# Substitutions in a minibinder against a uracil-DNA glycosylase-like protein

The target is a uracil-DNA glycosylase-like domain-containing protein.

Target sequence: MNSFPIQPKYSKTQLLINDLKLSSSGEIEMFYSPHNEYINPSAKVMLVGITPGWQQMEIAYRTAIQALKEHHSYEQACKKAKMGARMAGSMRTNLIQMLQEIGLHDYLTVSHVQRLFEADCTLLHTTSLIRYPVLVNKQNYNGHQPSISKNPFLYEAVLESFLPELEQLKHPLIIPLGKSVEAVLHQLLDEHRIDGGKILWGFPHPSGANGSRVKQFLHNKAGMQKNLREWRD

Starting binder sequence: MTEEEQHDELLKILLNGYVKKEGKNLSEEEREKLKERAKKKYEKSIKEGKVSDKAMKKFVAFLKKYFPEIVKEMLK

In silico complex, binder last:
Amino acid sequence: MNSFPIQPKYSKTQLLINDLKLSSSGEIEMFYSPHNEYINPSAKVMLVGITPGWQQMEIAYRTAIQALKEHHSYEQACKKAKMGARMAGSMRTNLIQMLQEIGLHDYLTVSHVQRLFEADCTLLHTTSLIRYPVLVNKQNYNGHQPSISKNPFLYEAVLESFLPELEQLKHPLIIPLGKSVEAVLHQLLDEHRIDGGKILWGFPHPSGANGSRVKQFLHNKAGMQKNLREWRD
Amino acid sequence: MTEEEQHDELLKILLNGYVKKEGKNLSEEEREKLKERAKKKYEKSIKEGKVSDKAMKKFVAFLKKYFPEIVKEMLK
């Protein structure tokens, strides 16, 4: 008997199992998670990270399993999992502060950037270059060692998930979260796999662990403000 | 179990709760039409690459193995 009860929180030993492993290459492992199956086609803003982490995966599973118990469709369960697994805490606070300061609320004609994270708002889509959680040597992949650009397994995962996902949105403002994401987007542009569109270059990674965040933001602020004004018009 | 029966079971697991919830005030005929529309929308999503069929089959297999009571309810 391998079943276990519906739980308020699941462990790594329950979820990081071969039954949920999608693929692997050496010490790189990719696992299924339901939250990034949800794509918001109405979004005007697309926040793009590297991959989901373990914490996001766990939240996605507990949320999706509960939604299925409550008779939601799989699509609805994935949406609920997405809403539950979106960035939170200081990362969300930092993101909102920076986006408000460069005028994203004016670009979107909303009162506050905080509105983007409300349940009834359809302006925001959060996603990752690689749709599913990736671990390297059993730790969350952070976009380094290996870099996506130099690892065929990881780069193919970007091509298989991110490109079809981007095609479903109607020319959104793309906000890459940090330099690792920007590097991959530059490669996709150089290879003519995406058009240049509206990509907000220079936005610092909002993590509290990014010690250079404030310096990077102040350095790039004027350019980002100019771009938002030009794209609005 | 045939491949067609496996496919039908997969669709029930993914859609049945939705159809029951959204169709609770509908006639049986209207509910069957809702079910058919939901099925076609899901199959279109797979064809367009919005949903990975391989990943979905892994998730369903996981639910069958570790949460059989949820699956049993979905298959009613």
């Amino acid at each position: 008997m391998n079943s276990f009860p519906i739980q308020p929180k699941y462990s790594k030993t329950q979820l990081l199992i071969n039954d949920l492993k999608l693929s692997s290459s050496g010490e790189i492992e990719m696992f299924y998670s339901p939250h990034n199956e949800y794509i918001n086609p109405s979004a005007k803003v697309m926040l793009v990270g590297i991959t989901p982490g373990w914490q996001q995966m766990e939240i996605a599973y507990r949320t999706a399993i509960q939604a299925l118990k409550e008779h939601h469709s799989y699509e609805q369960a994935c949406k609920k999992a997405k809403m539950g697994a979106r960035m939170a805490g200081s990362m969300r606070t930092n993101l909102i502060q920076m986006l408000q300061e460069i005028g994203l609320h004016d670009y979107l004609t909303v009162s506050h950037v905080q509105r983007l994270f409300e349940a009834d708002c359809t302006l925001l889509h959060t996603t990752s270059l690689i749709r599913y959680p990736v671990l390297v040597n059993k730790q969350n992949y952070n976009g380094h060692q290996p870099s996506i650009s130099k690892n065929p397994f990881l780069y193919e995962a970007v091509l298989e998930s991110f490109l079809p996902e981007l095609e479903q949105l109607k020319h959104p403002l793309i906000i890459p979260l940090g330099k690792s994401v920007e590097a991959v987007l530059h490669q996709l542009l150089d290879e003519h796999r995406i058009d240049g569109g509206k990509i907000l270059w220079g936005f610092p990674h909002p993590s509290g662990a990014n010690g250079s965040r404030v310096k990077q933001f102040l350095h790039n602020k004027a350019g980002m403000q100019k771009n938002l004004r030009e794209w609005r018009d | 179990m045939t491949e067609e029966e496996q496919h039908d079971e997969l669709l029930k697991i993914l859609l049945n709760g939705y159809v029951k919830k959204e169709g609770k005030n509908l006639s049986e005929e209207e509910r069957e039409k809702l079910k058919e529309r939901a099925k076609k929308k899901y199959e279109k999503s797979i064809k367009e690459g919005k949903v990975s069929d391989k990943a979905m089959k892994k998730f369903v297999a996981f639910l069958k193995k570790y949460f059989p009571e949820i699956v049993k309810e979905m298959l009613k």

All structures and outcomes described here are computed from models of the binding interface rather than measured.

## Glutamate in place of Lys58, histidine in place of Lys65

Glutamate at 58 and histidine at 65, both in binder helix 3, are predicted to be strongly deleterious. In the starting design, Lys58 hydrogen-bonds to the backbone of target Lys21, and Lys65 forms a salt bridge with target Asp19. The candidate has no reliable binding pose, perhaps because it loses positive charge near that aspartate. The starting design remains the current lead.

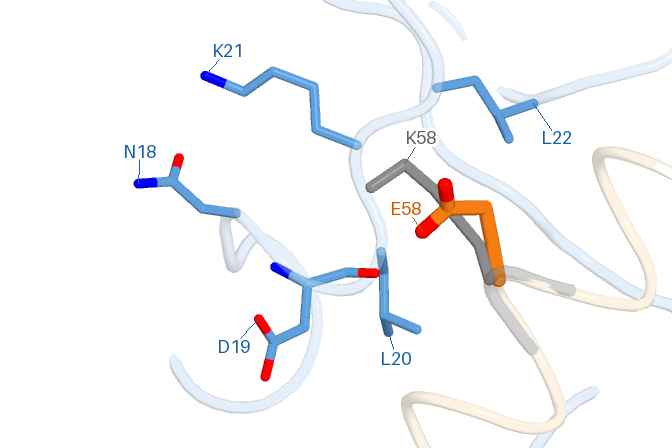
Glutamate (orange) in place of binder Lys58 (gray), with target Asp19, Lys21 and Leu22 (blue). Dashes in these pictures mark polar contacts in a single prediction; a bond that most other predictions lack is treated as absent in the text.

## Arginine in place of Phe62, leucine in place of Glu73

With arginine at 62 and leucine at 73, the binder ranks far worse. Phe62, in helix 3, lies against target Leu15, Ile17, Leu20 and Tyr61, while Glu73, in helix 4, touches target His71. The altered binder cannot be placed with confidence. A charge in that hydrophobic patch is a plausible cause, although neither substitution is tested alone.

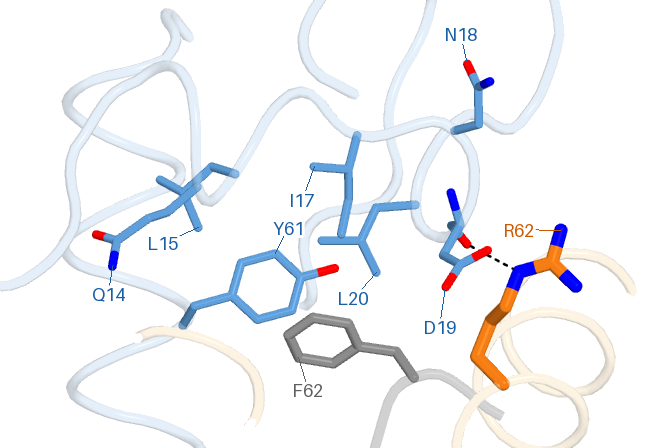
Arginine in place of binder Phe62, with target Leu15, Ile17, Leu20 and Tyr61.

## Tyrosine in place of Lys50, histidine in place of Pro68

Pairing tyrosine at 50 with histidine at 68 is computed to be highly unfavorable. The loop residue Lys50 rests on target Gln168, and Pro68, which begins helix 4, meets target Ser3. No dependable complex emerges after the change, and either substitution could be responsible.

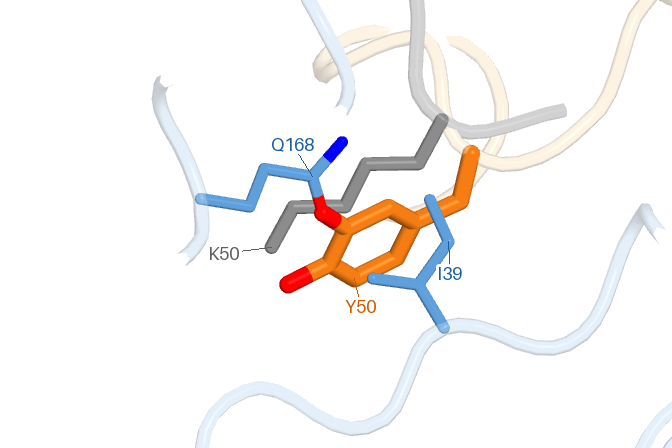
Tyrosine in place of binder Lys50, with target Ile39 and Gln168.

## Lysine in place of Ile70

The modelled interaction gets much weaker with lysine at 70. Ile70, in helix 4, makes a nonpolar contact with target Ile6, whereas the lysine candidate finds no convincing pose. A charged group is probably costly to bury here.

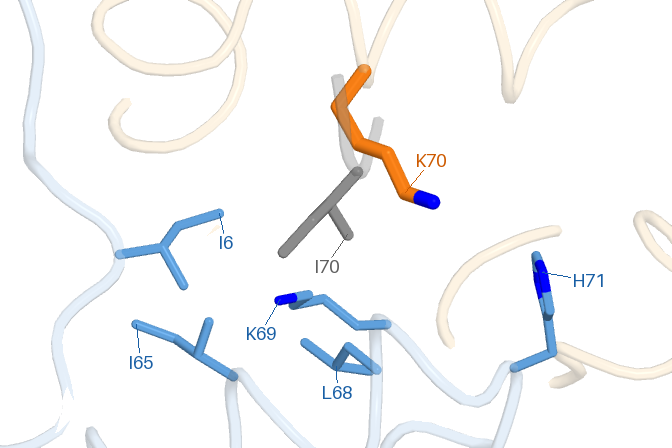
Lysine in place of binder Ile70, with target Ile6, Ile65, Leu68 and Lys69.

## Lysine in place of Tyr18

Lysine at 18 is predicted to be neutral. Tyr18, in helix 1, touches target Ser73, while the lysine has no lasting partner. The binder loses polar links to target His72 and Glu75, but its Leu63 gains contact with target Leu68. The tyrosine appears dispensable, and the current lead is unchanged.

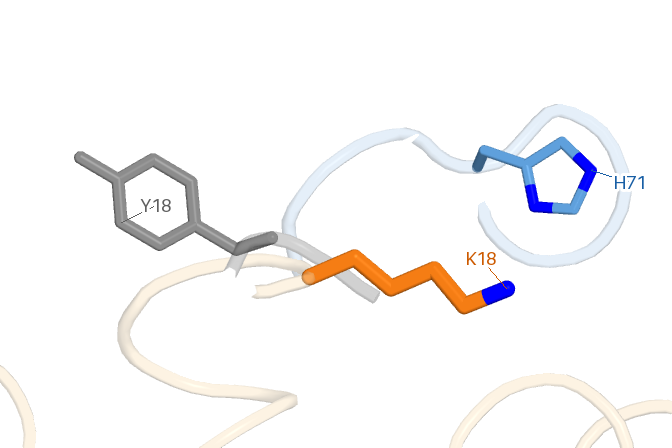
Lysine in place of binder Tyr18, with target His71 and the old binder overlaid on the new pose.

## Asparagine in place of Ser52, tryptophan in place of Phe67

The candidate with asparagine at 52 and tryptophan at 67 ranks far better and becomes the current lead. Both positions lie in loops. Ser52 only grazes the target, whereas Asn52 hydrogen-bonds to target Tyr132. Phe67 sits among target Phe4, Ile6, Tyr10 and Ile65, while Trp67 lies against target Ile65 and Lys69.

The amide's longer reach may help, as may the broad indole face, which suits the aliphatic stem of a lysine. This candidate cannot separate the two effects.

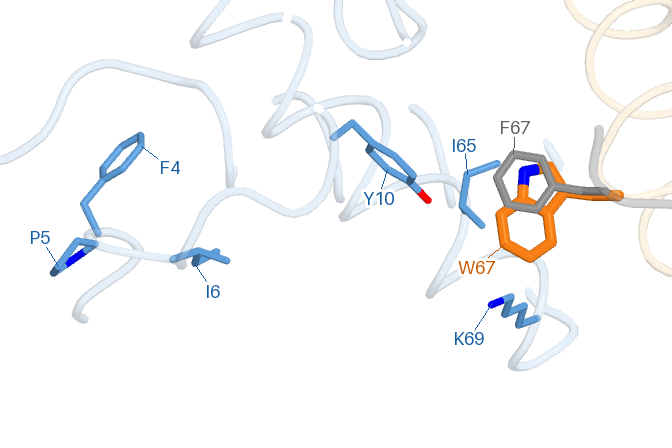
Tryptophan in place of binder Phe67, with target Phe4, Ile6, Tyr10, Ile65 and Lys69.

## Glutamine in place of Met56

Glutamine at 56 is predicted to be beneficial and is carried forward. Met56, in helix 3, contacts target Glu37 and Tyr74. Glutamine stays against the tyrosine and adds a hydrogen bond to it, although binder Asn52 loses its bond to target Tyr132. A neutral amide seems to suit this partly polar site.

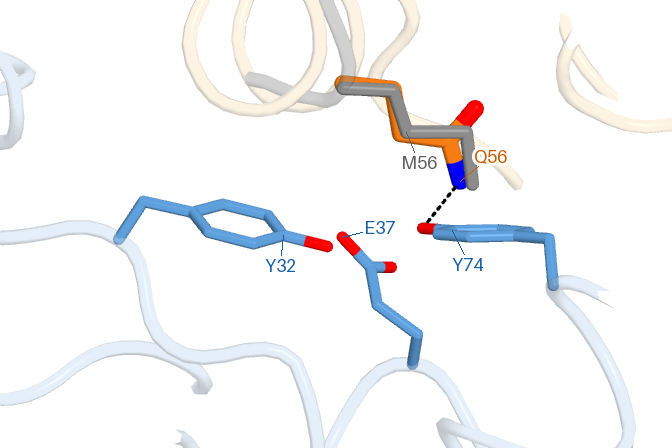
Glutamine in place of binder Met56, with target Tyr32, Glu37 and Tyr74.

## Glutamate in place of Gln56, phenylalanine in place of Trp67

Introducing glutamate at 56 while restoring phenylalanine at 67 is inferior by the score. Glu56 still touches target Tyr74, but lacks the hydrogen bond and brings a negative charge close to target Glu37. Phe67 recovers its original contacts and gives up those that Trp67 now makes with target Pro5 and Lys69. Repulsion and the smaller ring may both contribute, and neither substitution is kept.

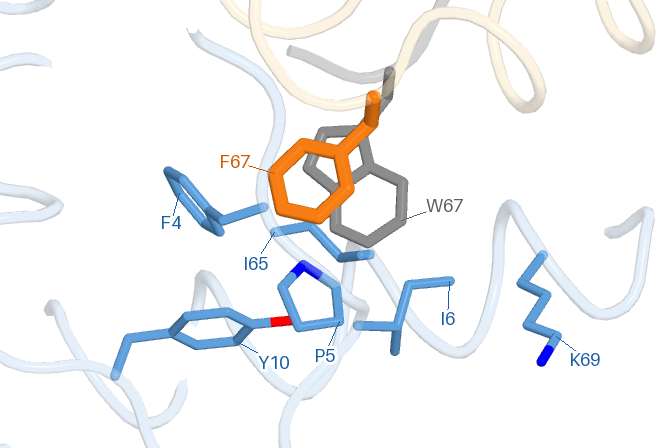
Phenylalanine in place of binder Trp67, with target Phe4, Pro5, Ile65 and Lys69.

## Leucine in place of Phe62

With leucine at 62, the modelled interaction gets much weaker. In the current lead, Phe62 spans target Phe4, Leu20 and Tyr61. Leucine meets target Asp19 and Leu20 but neither aromatic residue, and the binder shifts on the target. Hydrophobicity alone seems insufficient without the reach and flat face of the ring.

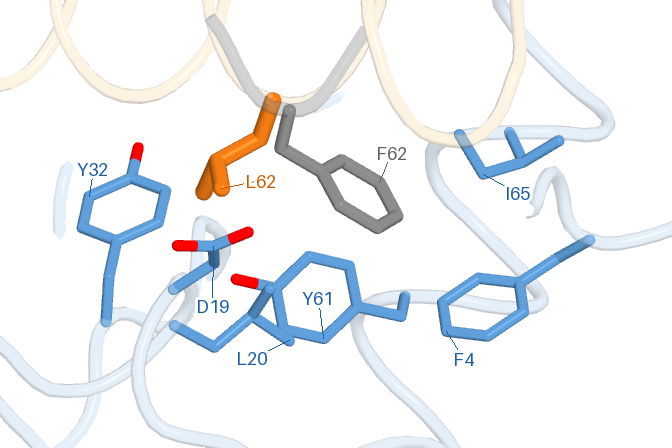
Leucine in place of binder Phe62, with target Phe4, Asp19, Leu20 and Tyr61.

## Valine in place of Leu14, tryptophan in place of Ile70

Valine at 14 together with tryptophan at 70 is computed to be very unfavorable. In helix 1, the shorter valine nearly loses the contact that Leu14 makes with target Tyr74. Trp70 retains the isoleucine's present neighbors, target Leu68 and Lys69, and also reaches target Phe4. However, the binder moves, and its Ala55 parts from target Leu22 and Tyr132. Lost packing at 14 or excess bulk at 70 could explain the displacement.

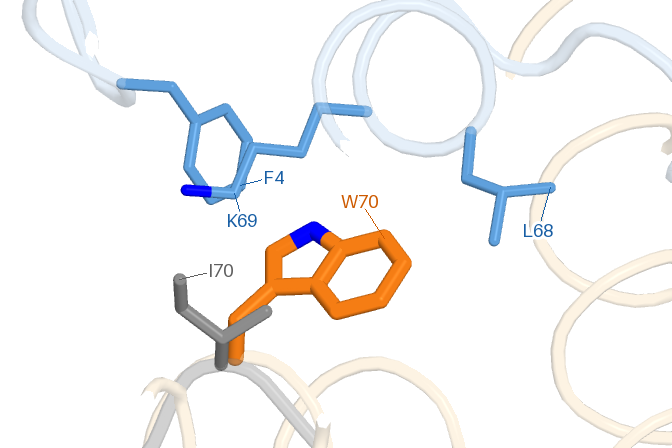
Tryptophan in place of binder Ile70, with target Phe4, Leu68 and Lys69 and the old binder overlaid on the new pose.

## Lysine in place of Gln6, glutamate in place of Lys21

Lysine at 6 and glutamate at 21, both in helix 1, are together superior by the score and join the current lead. Position 6 has no persistent target contact before or after, and position 21 only skims the surface near target Gln76.

Elsewhere, binder Ile13 takes over from Leu14 against target Tyr74, and binder Lys20 hydrogen-bonds to the backbone of target His71, while binder Gln56 loses its hydrogen bond. The substituted residues' own contacts do not explain the gain, which may be indirect.

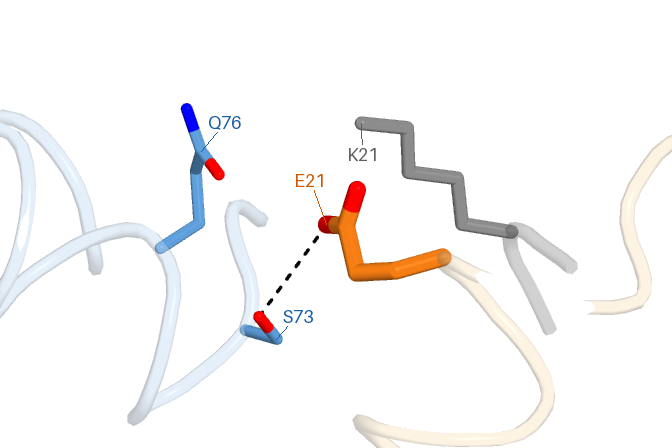
Glutamate in place of binder Lys21, with target Ser73 and Gln76.

## Isoleucine in place of Glu21

Isoleucine at 21 ranks far worse. It sits more firmly against target Gln76 than glutamate does, but the new contacts of binder Ile13 and Lys20 disappear, and binder Leu14 returns to target Tyr74. The local gain in packing may come at the cost of a better arrangement of helix 1.

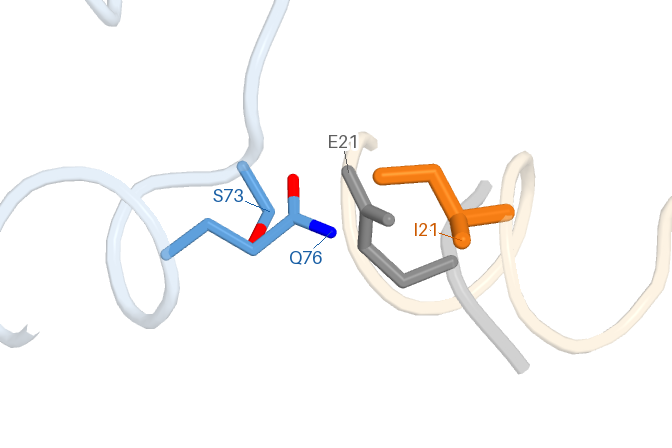
Isoleucine in place of binder Glu21, with target Ser73 and Gln76 and the old binder overlaid on the new pose.

## Threonine in place of Phe62

Threonine at 62 is predicted to be deleterious. It keeps contact with target Leu20 and hydrogen-bonds to the backbone of target Asp19, but, like leucine, it misses target Phe4 and Tyr61. The new bond apparently cannot replace the aromatic packing, and Phe62 stays.

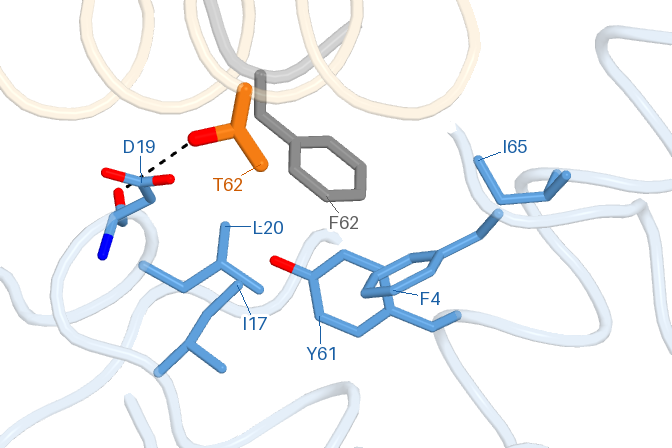
Threonine in place of binder Phe62, with target Phe4, Asp19, Leu20 and Tyr61.

## Valine in place of Phe59, isoleucine in place of Trp67

The modelled interaction gets far weaker with valine at 59 and isoleucine at 67. Phe59, in helix 3, nestles among target Tyr32, Tyr61, Leu68 and Tyr74, while Trp67 covers target Phe4, Pro5, Ile65 and Lys69. Without both rings, the binder's placement is uncertain. The smaller branched side chains probably leave gaps, though their separate effects are unknown.

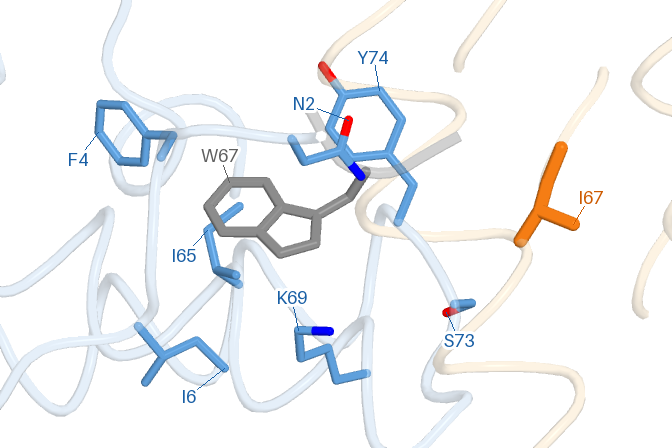
Isoleucine in place of binder Trp67, with target Phe4, Ile65 and Lys69 and the candidate overlaid on the earlier pose.

## Leucine in place of Pro68

Leucine at 68 is computed to be strongly unfavorable. Pro68 has no stable target partner in the current lead, so lost contacts do not explain why the candidate lacks a reliable pose. Proline's rigid backbone may set the turn into helix 4, which would also fit the earlier result involving histidine here.

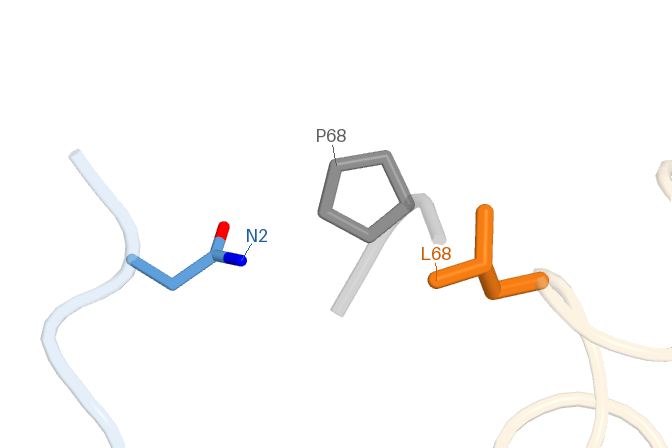
Leucine in place of binder Pro68, with target Asn2 and the candidate overlaid on the earlier pose.

## The final design and what the target favors

The best design carries Lys6, Glu21, Asn52, Gln56 and Trp67. It ranks far better than the start, and its interface is predicted with confidence.

Final binder sequence: MTEEEKHDELLKILLNGYVKEEGKNLSEEEREKLKERAKKKYEKSIKEGKVNDKAQKKFVAFLKKYWPEIVKEMLK

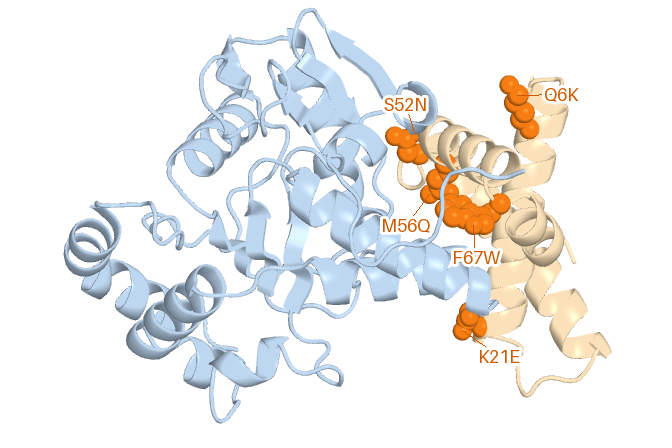
The final complex, with the target pale blue, the binder pale orange and the substituted side chains as orange spheres.

The predictions favor an interface carried by binder helix 3 and the following loop, with aromatic side chains at 59, 62 and 67. Phe59 and Phe62 share target Tyr61, while Trp67 reaches from target Phe4 to Lys69. The case for a ring is clearest at 62, where single substitutions test it. Beside these residues, the nonpolar binder Leu63, Ile70 and Met74 gather around target Leu68.

Around this core, the models favor a neutral amide at binder position 56 and proline at 68. They also support keeping binder Lys58, Lys65 and Tyr66 around target Asp19, and glutamate rather than isoleucine at binder position 21.

The predictions argue against smaller, nonaromatic residues at 62, lysine at 70 and replacing Pro68. Less certainly, because the evidence comes from paired substitutions, they disfavor acidic residues at 56 and 58, arginine at 62 and a bulky ring at 70.